Sequence changes in an antibody Fv modelled against an MmcQ/YjbR family protein

The binder covers a mostly helical surface on an MmcQ/YjbR family DNA-binding protein from Lactobacillaceae. The site comprises the N-terminal helix, where acidic and aliphatic side chains lie side by side, part of a helix near the C-terminus, and neighbouring loop and strand residues. Every structure and outcome here comes from computation, not measurement.

Target sequence: MQLAELVELVVDHTDGYECFPFNKPTRHEKIIWHVVKHQSNDKIIAMVFEKDDELLIDLKLTIEHGQQMRLIRGVEPGFHMNKEHWNTVYVNATDLTVNELINMIKESAELTI

Starting antibody Fv: VH: QVQLQESGPGLVKPSETLSLTCTVSGFSLIYAFLHWVRQAPGKGLEWLGVIPVYEPPTYNTPFTSRLTISVDTSKNQFSLKLSSVTAADTAVYYCARLRFKAFAHWGQGTLVTVSS VL: EIVLTQSPDFQSVTPKEKVTITCRASQSVYRNLHWYQQKPDQSPKLLIKHASELASGIPSRFSGSGSGTDFTLTINSLEAEDAATYYCQQSSKTPWTFGQGTKLEIK

Here is the predicted structure of the unmutated complex.
Amino acid sequence: MQLAELVELVVDHTDGYECFPFNKPTRHEKIIWHVVKHQSNDKIIAMVFEKDDELLIDLKLTIEHGQQMRLIRGVEPGFHMNKEHWNTVYVNATDLTVNELINMIKESAELTI
Amino acid sequence: QVQLQESGPGLVKPSETLSLTCTVSGFSLIYAFLHWVRQAPGKGLEWLGVIPVYEPPTYNTPFTSRLTISVDTSKNQFSLKLSSVTAADTAVYYCARLRFKAFAHWGQGTLVTVSS
Amino acid sequence: EIVLTQSPDFQSVTPKEKVTITCRASQSVYRNLHWYQQKPDQSPKLLIKHASELASGIPSRFSGSGSGTDFTLTINSLEAEDAATYYCQQSSKTPWTFGQGTKLEIK
């Protein structure tokens, strides 16, 4: 899966829109953060980024569900987000199915309303 | 190249079922959202519904009792069935591919006439 | 259901003039408002997505603006090939809806 396809997947399964709040021209941020926010309230649904040649997505889950999903290969505590609620998925290295990833995207959107 | 092509009978009798197929190529169906839109002669565009591959379809409210949208990923085909048709269902029927919430790709359209 | 009302319904325009078409939504669609061009016997063609983003391959004389309920499509310096019907469309809330269309003709 490519970065643009992952951003599209998030946008098309949620009420989200892509923006770049952490990559303003005056900042020296090396990671390009593709942030998807709710159209309705501007809260973050997901953050899509590349690091060390890995495609990554940060998603919010309940604490209990996040702890369970972290038992799956390629699901880790959130990078640059609250580690209790946010989880990082190594999209091209994970044992998650596409359906499981879509369900996590939808849960992140539900929890961030 | 992304391609969408509608096919089906151009003439359907009143009270019968209109059945159309959209054959697609040039993109993966796994992540795709395919929509059906129609246009009565000389009129505007009307959204009929959508099917994501992993989810049930969503239909426009007036069509919930008559419309079935389905996908066959093994054939790269999306299908539309509209039951109990009347002259009001005469239209050009389009399939369209969604990209970032906008209809980026459209089929050529197929005219379906409902007449005795 | 979100109703989109376009204005005008029809306009006859001289080449090289500026054309403005408006779309008003019955409730906020945020920036989930898109513009399409349709020529006779052709499929619609995406012009503008998300209120103001020019679609791939669309000439820079087309532009869009607005958010919430009030949106504008602008054609700066109309060309003969721009004679068509233009539709706005919202993707904020199902059922997705289109405006009634604005037909542009060349004088």

Residues are numbered sequentially along each chain, not by an antibody scheme. Each mutant is made from, and compared with, the best design so far, called the parent.

Light-chain Ala51Ile, in CDR-L2, is predicted to strengthen binding, and the mutant becomes the parent. Neither side chain makes a stable contact with the target, but light-chain Arg31 now rests against target Tyr17. The bulkier isoleucine may act indirectly, by positioning the adjacent CDR-L1 loop.

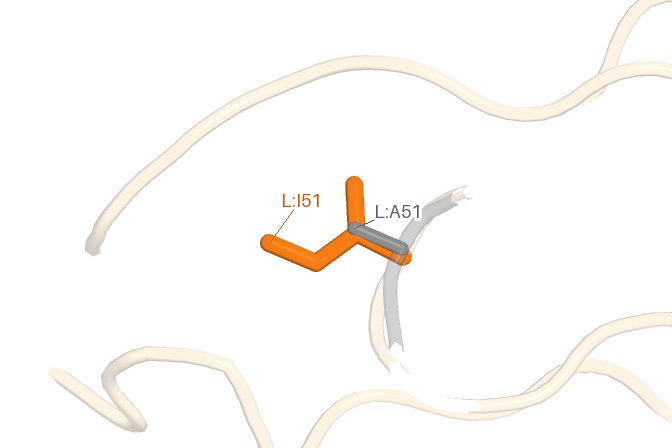
Light-chain Ala51Ile, with the old side chain gray and the new one orange; target residues, blue in close-ups, are too distant to appear here. Throughout, dashed lines are the polar contacts of just the one model drawn; a bond that most other predictions lack is treated as absent in the text.

Heavy-chain Tyr31Arg in CDR-H1 and Arg99Lys in CDR-H3 together weaken predicted binding, and the parent stays. Tyr31 lies against target Met1, Leu9 and Val98; arginine gives up Val98 and forms a salt bridge with target Glu5. Lys99 still touches target Glu8, but the salt bridge to it passes to heavy-chain Arg97, and heavy-chain Glu55 loses its hydrogen bond to target His13. Either change could be responsible.

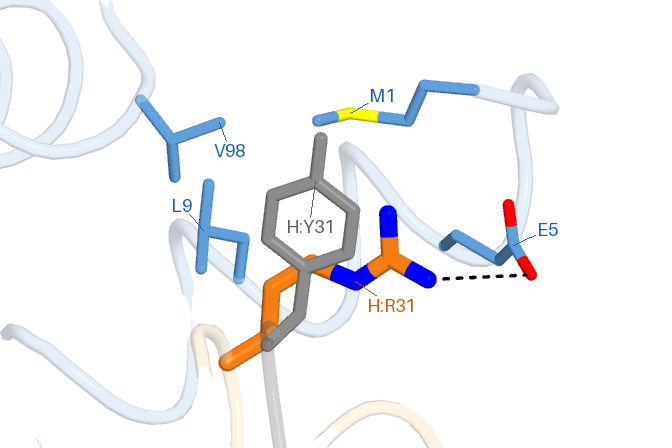
Heavy-chain Tyr31Arg with target Met1, Glu5, Leu9 and Val98.

Combining heavy-chain Leu98Ala and Lys101Arg, both in CDR-H3, with the light-chain reversion Ile51Ala is predicted to weaken binding. Arg101 keeps the hydrogen bond to the backbone of target Thr14 but loses lysine's contacts with target Val11 and Asp12. Ala98 no longer grazes Asp12, and light-chain Arg31 leaves target Tyr17. A new salt bridge between heavy-chain Arg97 and target Glu8 apparently does not compensate.

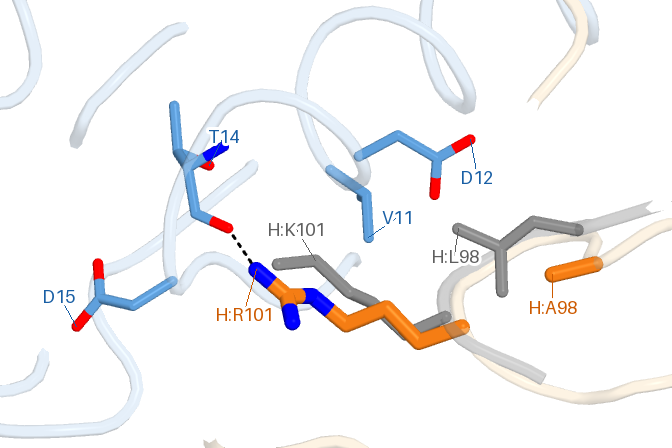
Heavy-chain Lys101Arg and Leu98Ala with target Val11, Asp12, Thr14 and Asp15.

On its own, heavy-chain Lys101Arg also weakens modelled binding. The hydrogen bonds to target Asp12 and Thr14 and the contact with target Val11 survive, but packing against Asp12 does not. Since the charge is conserved, the slimmer lysine probably fits the end of this helix better than a broad guanidinium group.

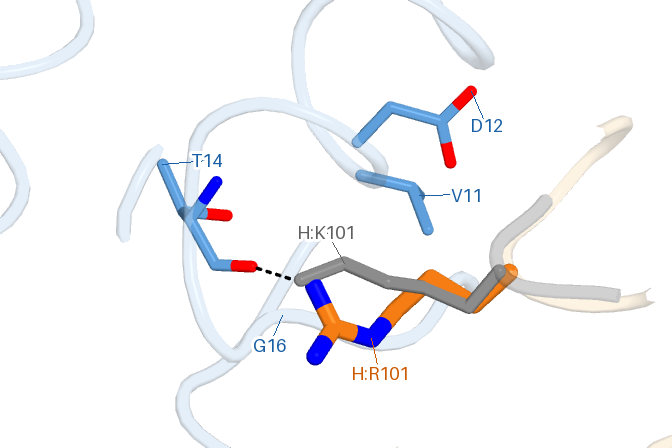
Heavy-chain Lys101Arg with target Val11, Asp12, Thr14 and Gly16.

A mutant carrying heavy-chain Tyr31Leu and Phe103Leu with light-chain Trp96Tyr is predicted to bind more strongly, and all three changes are carried forward. Leu31 keeps target Leu9 and exchanges Met1 and Val98 for Glu5 and Glu8, while heavy-chain Arg97 gains a salt bridge to Glu8. Leucine plausibly suits the nonpolar surface formed by Leu9 and the glutamates' methylene groups. The other two positions, in CDR-H3 and CDR-L3, have no lasting target contact before or after, though they may share the credit.

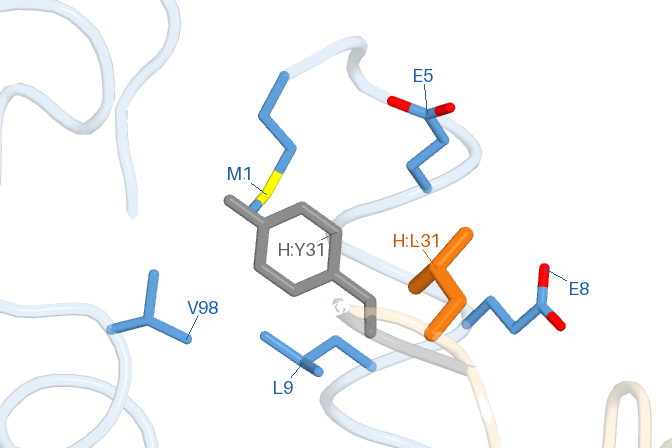
Heavy-chain Tyr31Leu with target Met1, Glu5, Glu8, Leu9 and Val98.

With heavy-chain Leu31Glu and Phe33Tyr, both in CDR-H1, predicted binding weakens sharply. In the parent, Leu31 sits beside target Glu5 and Glu8, and Phe33 covers target Asp12 and His13. The mutant cannot be placed reliably on the target, so its contacts are unknown. Repulsion between Glu31 and the acidic helix is plausible, but the tyrosine may also contribute.

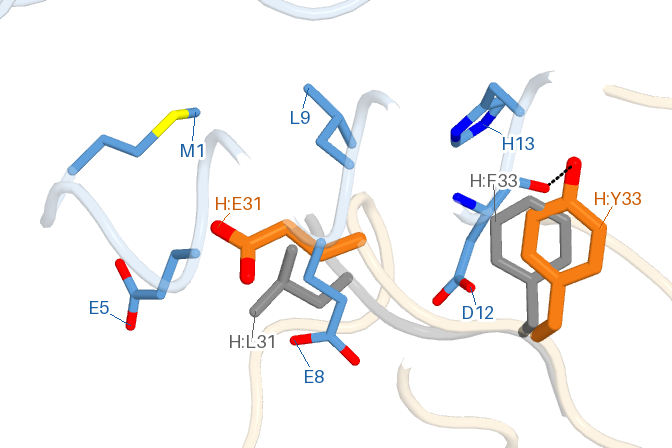
Heavy-chain Leu31Glu and Phe33Tyr with target Met1, Glu5, Glu8, Leu9, Asp12 and His13.

Heavy-chain Leu31Lys is predicted to weaken binding. Lysine retains target Leu9 and forms a salt bridge with target Glu5, but it leaves Glu8, which also loses its salt bridge to heavy-chain Arg97. A complementary charge at this position seems to be worth less than the fit of leucine.

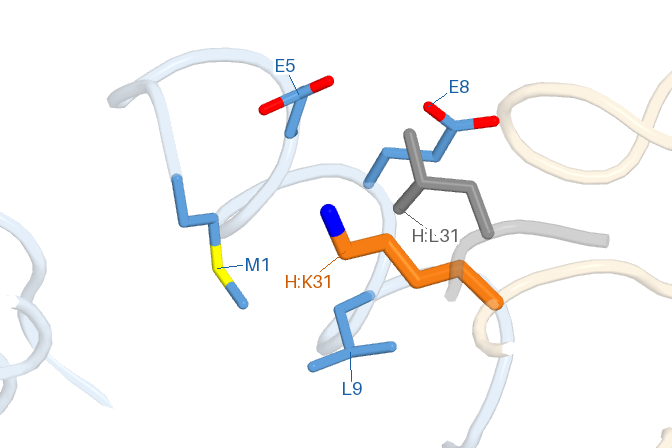
Heavy-chain Leu31Lys with target Met1, Glu5, Glu8 and Leu9.

Pairing heavy-chain Leu98Lys with light-chain Arg31Tyr, in CDR-L1, weakens computed binding. Lys98 lies against target Asp12, as leucine does in this parent, and Tyr31 keeps the backbone hydrogen bond to target Gln39 while adding packing there. Heavy-chain Lys101 trades its packing against Asp12 for a hydrogen bond to the backbone of target Val11. That loss echoes Lys101Arg, although such small shifts do not clearly explain the result.

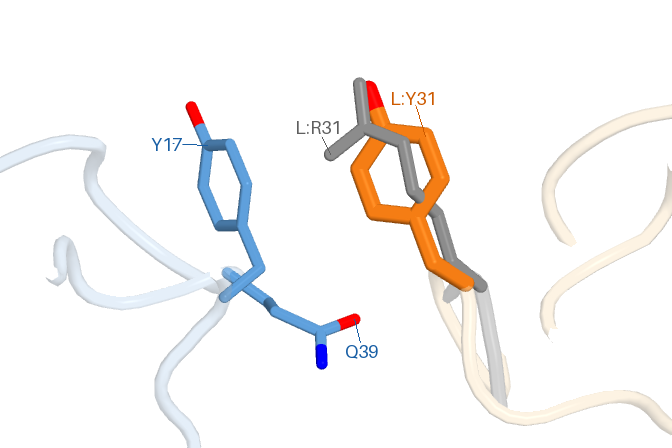
Light-chain Arg31Tyr with target Tyr17 and Gln39.

Heavy-chain Leu29Ile in CDR-H1 and light-chain Thr94Tyr in CDR-L3 are together predicted to strengthen binding, and both enter the parent. Neither position engages the target steadily in either form. Heavy-chain Leu31 gains target Met1, whereas heavy-chain Ile30 leaves target Val98 and heavy-chain Arg97 loses its salt bridge to target Glu8. The contacts do not account for the improvement, which may reflect loop shape.

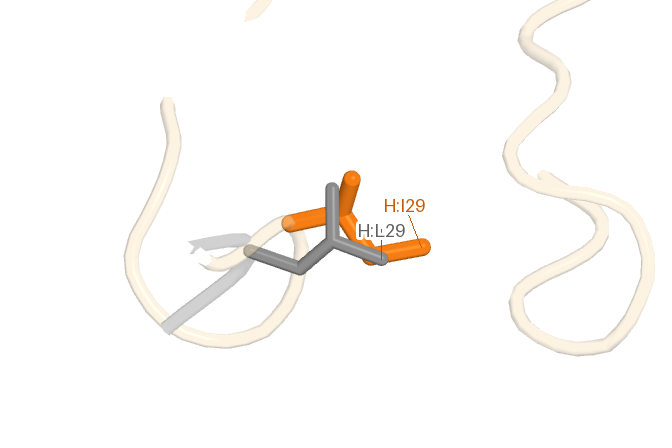
Heavy-chain Leu29Ile, with no target residue near enough to be drawn.

Heavy-chain Phe33Ile with Tyr54Phe, the latter in CDR-H2, leaves predicted binding essentially unchanged, and the parent is retained. Isoleucine covers target Asp12 and His13 as phenylalanine does. Phe54 keeps target Val98 and Asn99 and adds Ile102, while heavy-chain Ile30 returns to Val98. Unless the changes offset each other, neither the ring at 33 nor the hydroxyl at 54 appears essential.

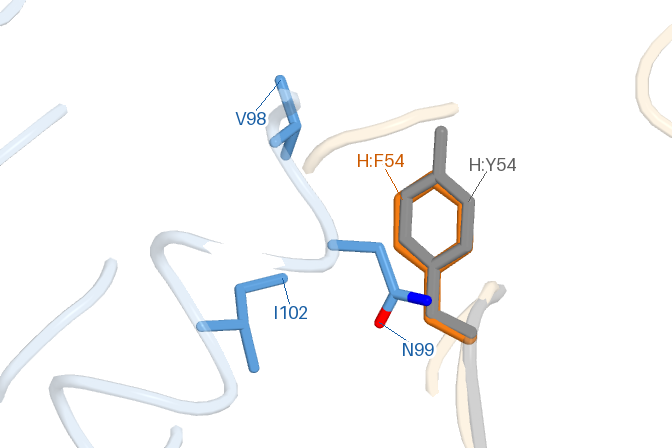
Heavy-chain Tyr54Phe with target Val98, Asn99 and Ile102.

Heavy-chain Leu98Ala with light-chain Ile51Ala is predicted to weaken binding greatly. Ala98 loses leucine's packing against target Asp12 and only brushes Glu8. The backbone hydrogen bond of heavy-chain Phe100 moves from Asp12 to Glu8, and heavy-chain Lys101 and Leu31 lose target Val11 and Leu9, respectively, although heavy-chain Tyr54 gains target Ile102. Leu98 may hold CDR-H3 in register along the helix, but the reversion at 51, still away from the target, also removes an earlier gain.

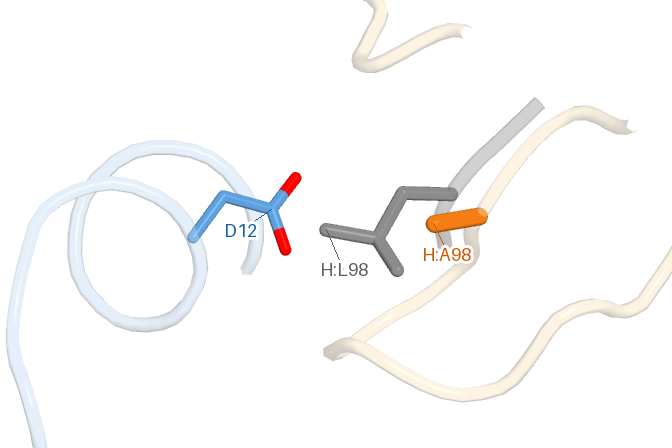
Heavy-chain Leu98Ala with target Asp12.

The heavy-chain pair Phe33Arg and Phe100Val markedly weakens modelled binding. Arg33 stays against target Asp12 but replaces packing against His13 with a hydrogen bond. In CDR-H3, Val100 keeps target Glu8, Val11 and the backbone hydrogen bond to Asp12, yet falls short of Val7. Heavy-chain Lys101 also stops packing against Asp12. Reduced nonpolar coverage at either changed position is a likely cause.

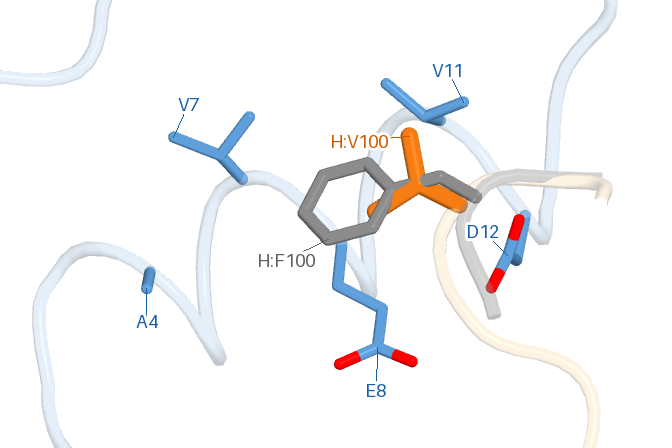
Heavy-chain Phe100Val with target Ala4, Val7, Glu8, Val11 and Asp12.

After light-chain Tyr30Gly and Arg31Ile, predicted binding is about the same, and neither change is kept. Glycine gives up tyrosine's packing against target Gln39 and Ser40, and light-chain Asn32 loses its hydrogen bond to Gln39. Ile31 keeps its backbone hydrogen bond to Gln39 and leans on that residue instead of target Tyr17. This edge of the interface may contribute little, or the new packing may offset the losses.

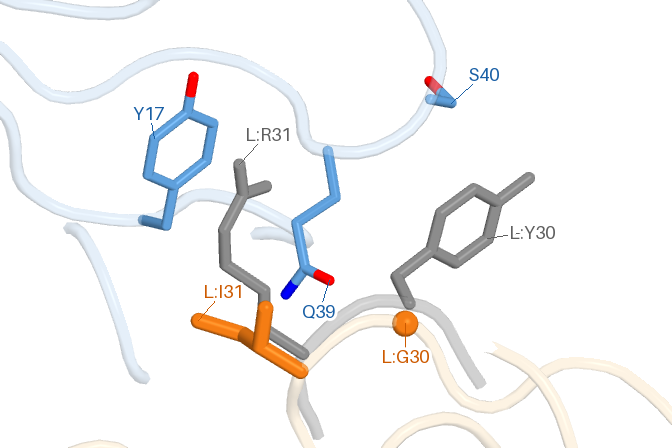
Light-chain Arg31Ile and Tyr30Gly with target Tyr17, Gln39 and Ser40.

Heavy-chain Pro52Thr in CDR-H2, combined with Arg99His, is predicted to strengthen binding, and this mutant becomes the parent. His99 stays against target Glu8, with a hydrogen bond replacing the salt bridge, and heavy-chain Arg97 now pairs with that carboxylate. Position 52 remains without a stable target contact, but nearby heavy-chain Tyr54 gains target Ile102 and heavy-chain Glu55 loses its hydrogen bond to target His13. The benefit could come from the shared hold on Glu8, a shift in CDR-H2, or both.

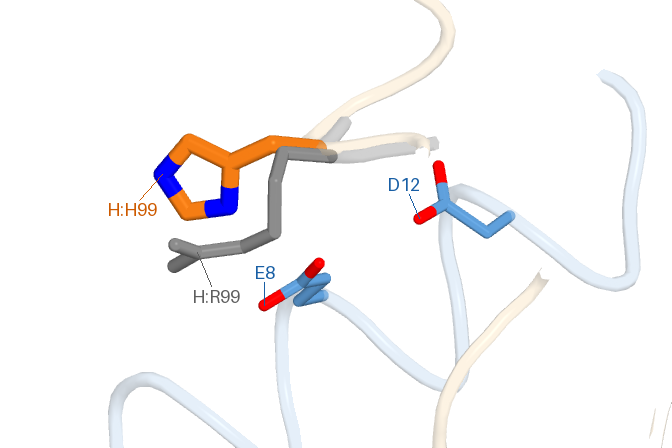
Heavy-chain Arg99His with target Glu8 and Asp12.

Together, heavy-chain Phe33Asn, Tyr54Phe and Arg97Asn weaken computed binding substantially. Asn33 loses target His13 and scarcely reaches Asp12, Asn97 gives up the salt bridge to target Glu8, and heavy-chain Leu31 leaves target Glu5. Phe54 preserves all of tyrosine's contacts, which points to the two short, neutral asparagines as the likelier causes.

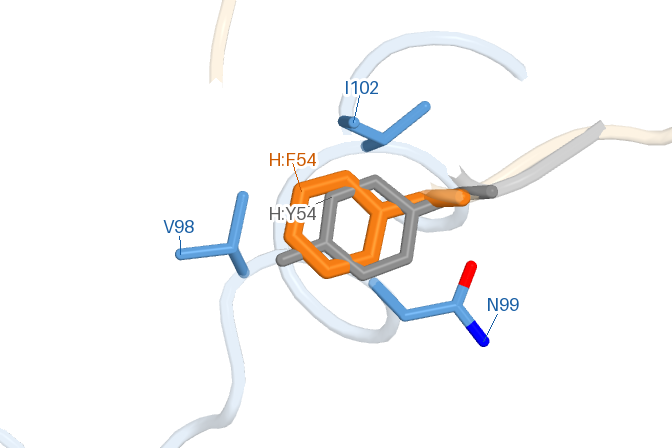
Heavy-chain Tyr54Phe with target Val98, Asn99 and Ile102.

For heavy-chain Phe33Tyr with Glu55Trp, the prediction is much weaker binding. Tyr33 keeps target Asp12 and His13 and adds a hydrogen bond to the histidine. In CDR-H2, Trp55 lies against target Lys106 but cannot reproduce glutamate's salt bridge. The lost charge pair is the most visible explanation, though tyrosine at 33 is never tested alone and both mutants containing it fare badly.

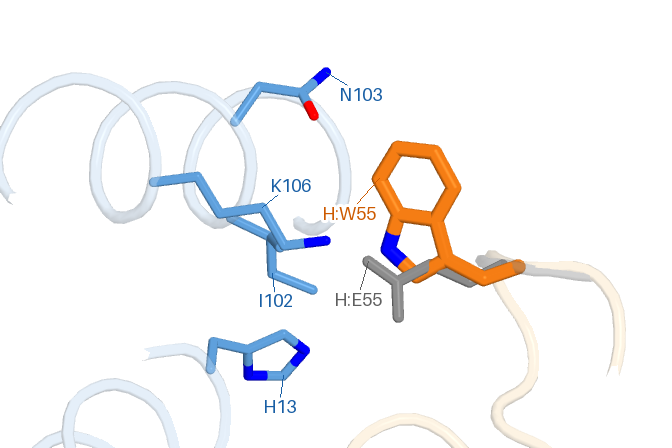
Heavy-chain Glu55Trp with target His13, Ile102, Asn103 and Lys106.

Heavy-chain Phe33Met, Tyr54Glu and Leu98Ala are jointly predicted to weaken binding by a wide margin. Met33 loses target His13, which instead forms a hydrogen bond with heavy-chain Glu55. Glu54 loses target Asn99 and puts a charge beside the nonpolar Val98 and Ile102. Ala98 leaves target Asp12, heavy-chain Phe100 loses its backbone hydrogen bond there, and heavy-chain Leu31 and Lys101 lose target Leu9 and Val11. The same losses accompany the Leu98Ala and Ile51Ala double mutant, suggesting that they stem from shortening Leu98.

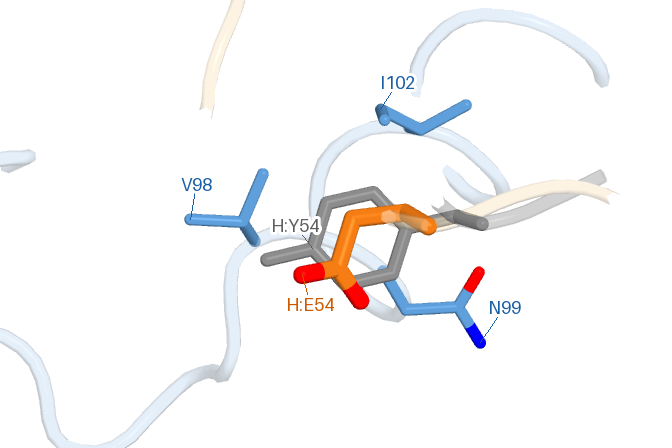
Heavy-chain Tyr54Glu with target Val98, Asn99 and Ile102.

Heavy-chain Phe100Asn weakens predicted binding. The backbone hydrogen bond to target Asp12 persists, but packing against target Val7, Glu8 and Val11 disappears. This single change suggests that the phenyl ring contributes by covering the two valines, which a small polar amide does poorly.

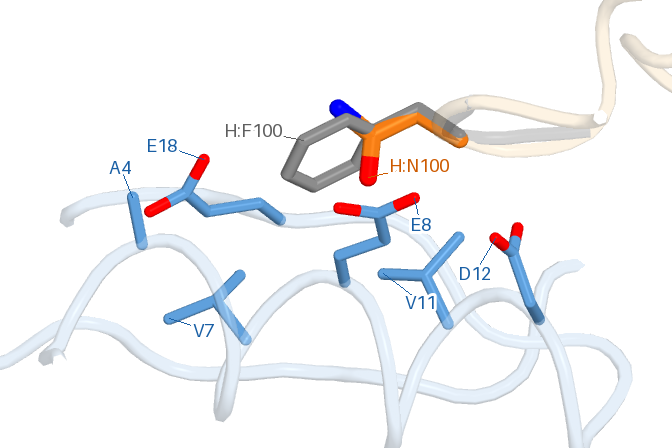
Heavy-chain Phe100Asn with target Ala4, Val7, Glu8, Val11, Asp12 and Glu18.

The best design overall carries heavy-chain Leu29Ile, Tyr31Leu, Pro52Thr, Arg99His and Phe103Leu, with light-chain Ala51Ile, Thr94Tyr and Trp96Tyr. It is predicted to bind far more strongly than the starting Fv, and its interface is modelled with confidence.

Final sequence: VH: QVQLQESGPGLVKPSETLSLTCTVSGFSIILAFLHWVRQAPGKGLEWLGVITVYEPPTYNTPFTSRLTISVDTSKNQFSLKLSSVTAADTAVYYCARLHFKALAHWGQGTLVTVSS VL: EIVLTQSPDFQSVTPKEKVTITCRASQSVYRNLHWYQQKPDQSPKLLIKHISELASGIPSRFSGSGSGTDFTLTINSLEAEDAATYYCQQSSKYPYTFGQGTKLEIK

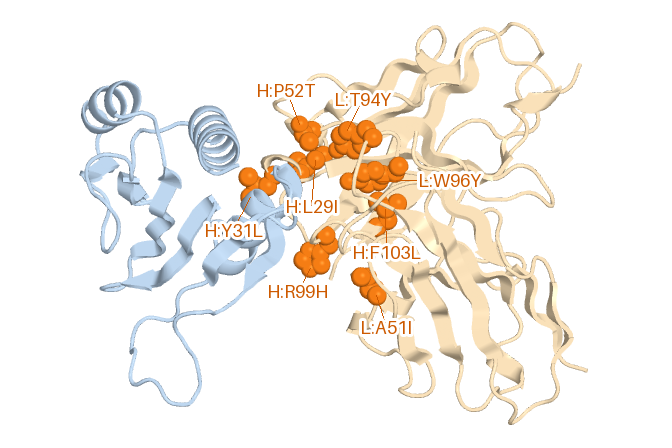
The whole final complex, with the target pale blue, the binder pale orange and side chains that differ from the start as orange spheres.

The predictions favor a binder that covers the target's N-terminal helix with nonpolar side chains and meets its acidic groups at specific points. Heavy-chain CDR-H3 carries much of this interface, with a large hydrophobic residue, Phe100, over target Val7 and Val11, Leu98 against target Asp12, and lysine rather than arginine at 101. Heavy-chain Arg97 and His99 offer target Glu8 a salt bridge and a hydrogen bond, although their separate contributions are unresolved. Elsewhere in the heavy chain, the favored residues are leucine at 31 against target Leu9, phenylalanine or possibly isoleucine at 33 over target Asp12 and His13, an aromatic ring at 54 against target Val98 and Ile102, and glutamate at 55 opposite target Lys106. In the light chain, Ile51 seems to help indirectly, while positions 30 and 31 tolerate some substitution.

The predictions disfavor charged residues at heavy-chain 31 and smaller ones at heavy-chain 100. On the less direct evidence of combined changes, they also disfavor polar residues at heavy-chain 33, an acid at 54, alanine at 98, and removal of the charges at 55 and 97. Although this surface is acidic, adding positive charge at the expense of close packing does not improve predicted binding in these mutants.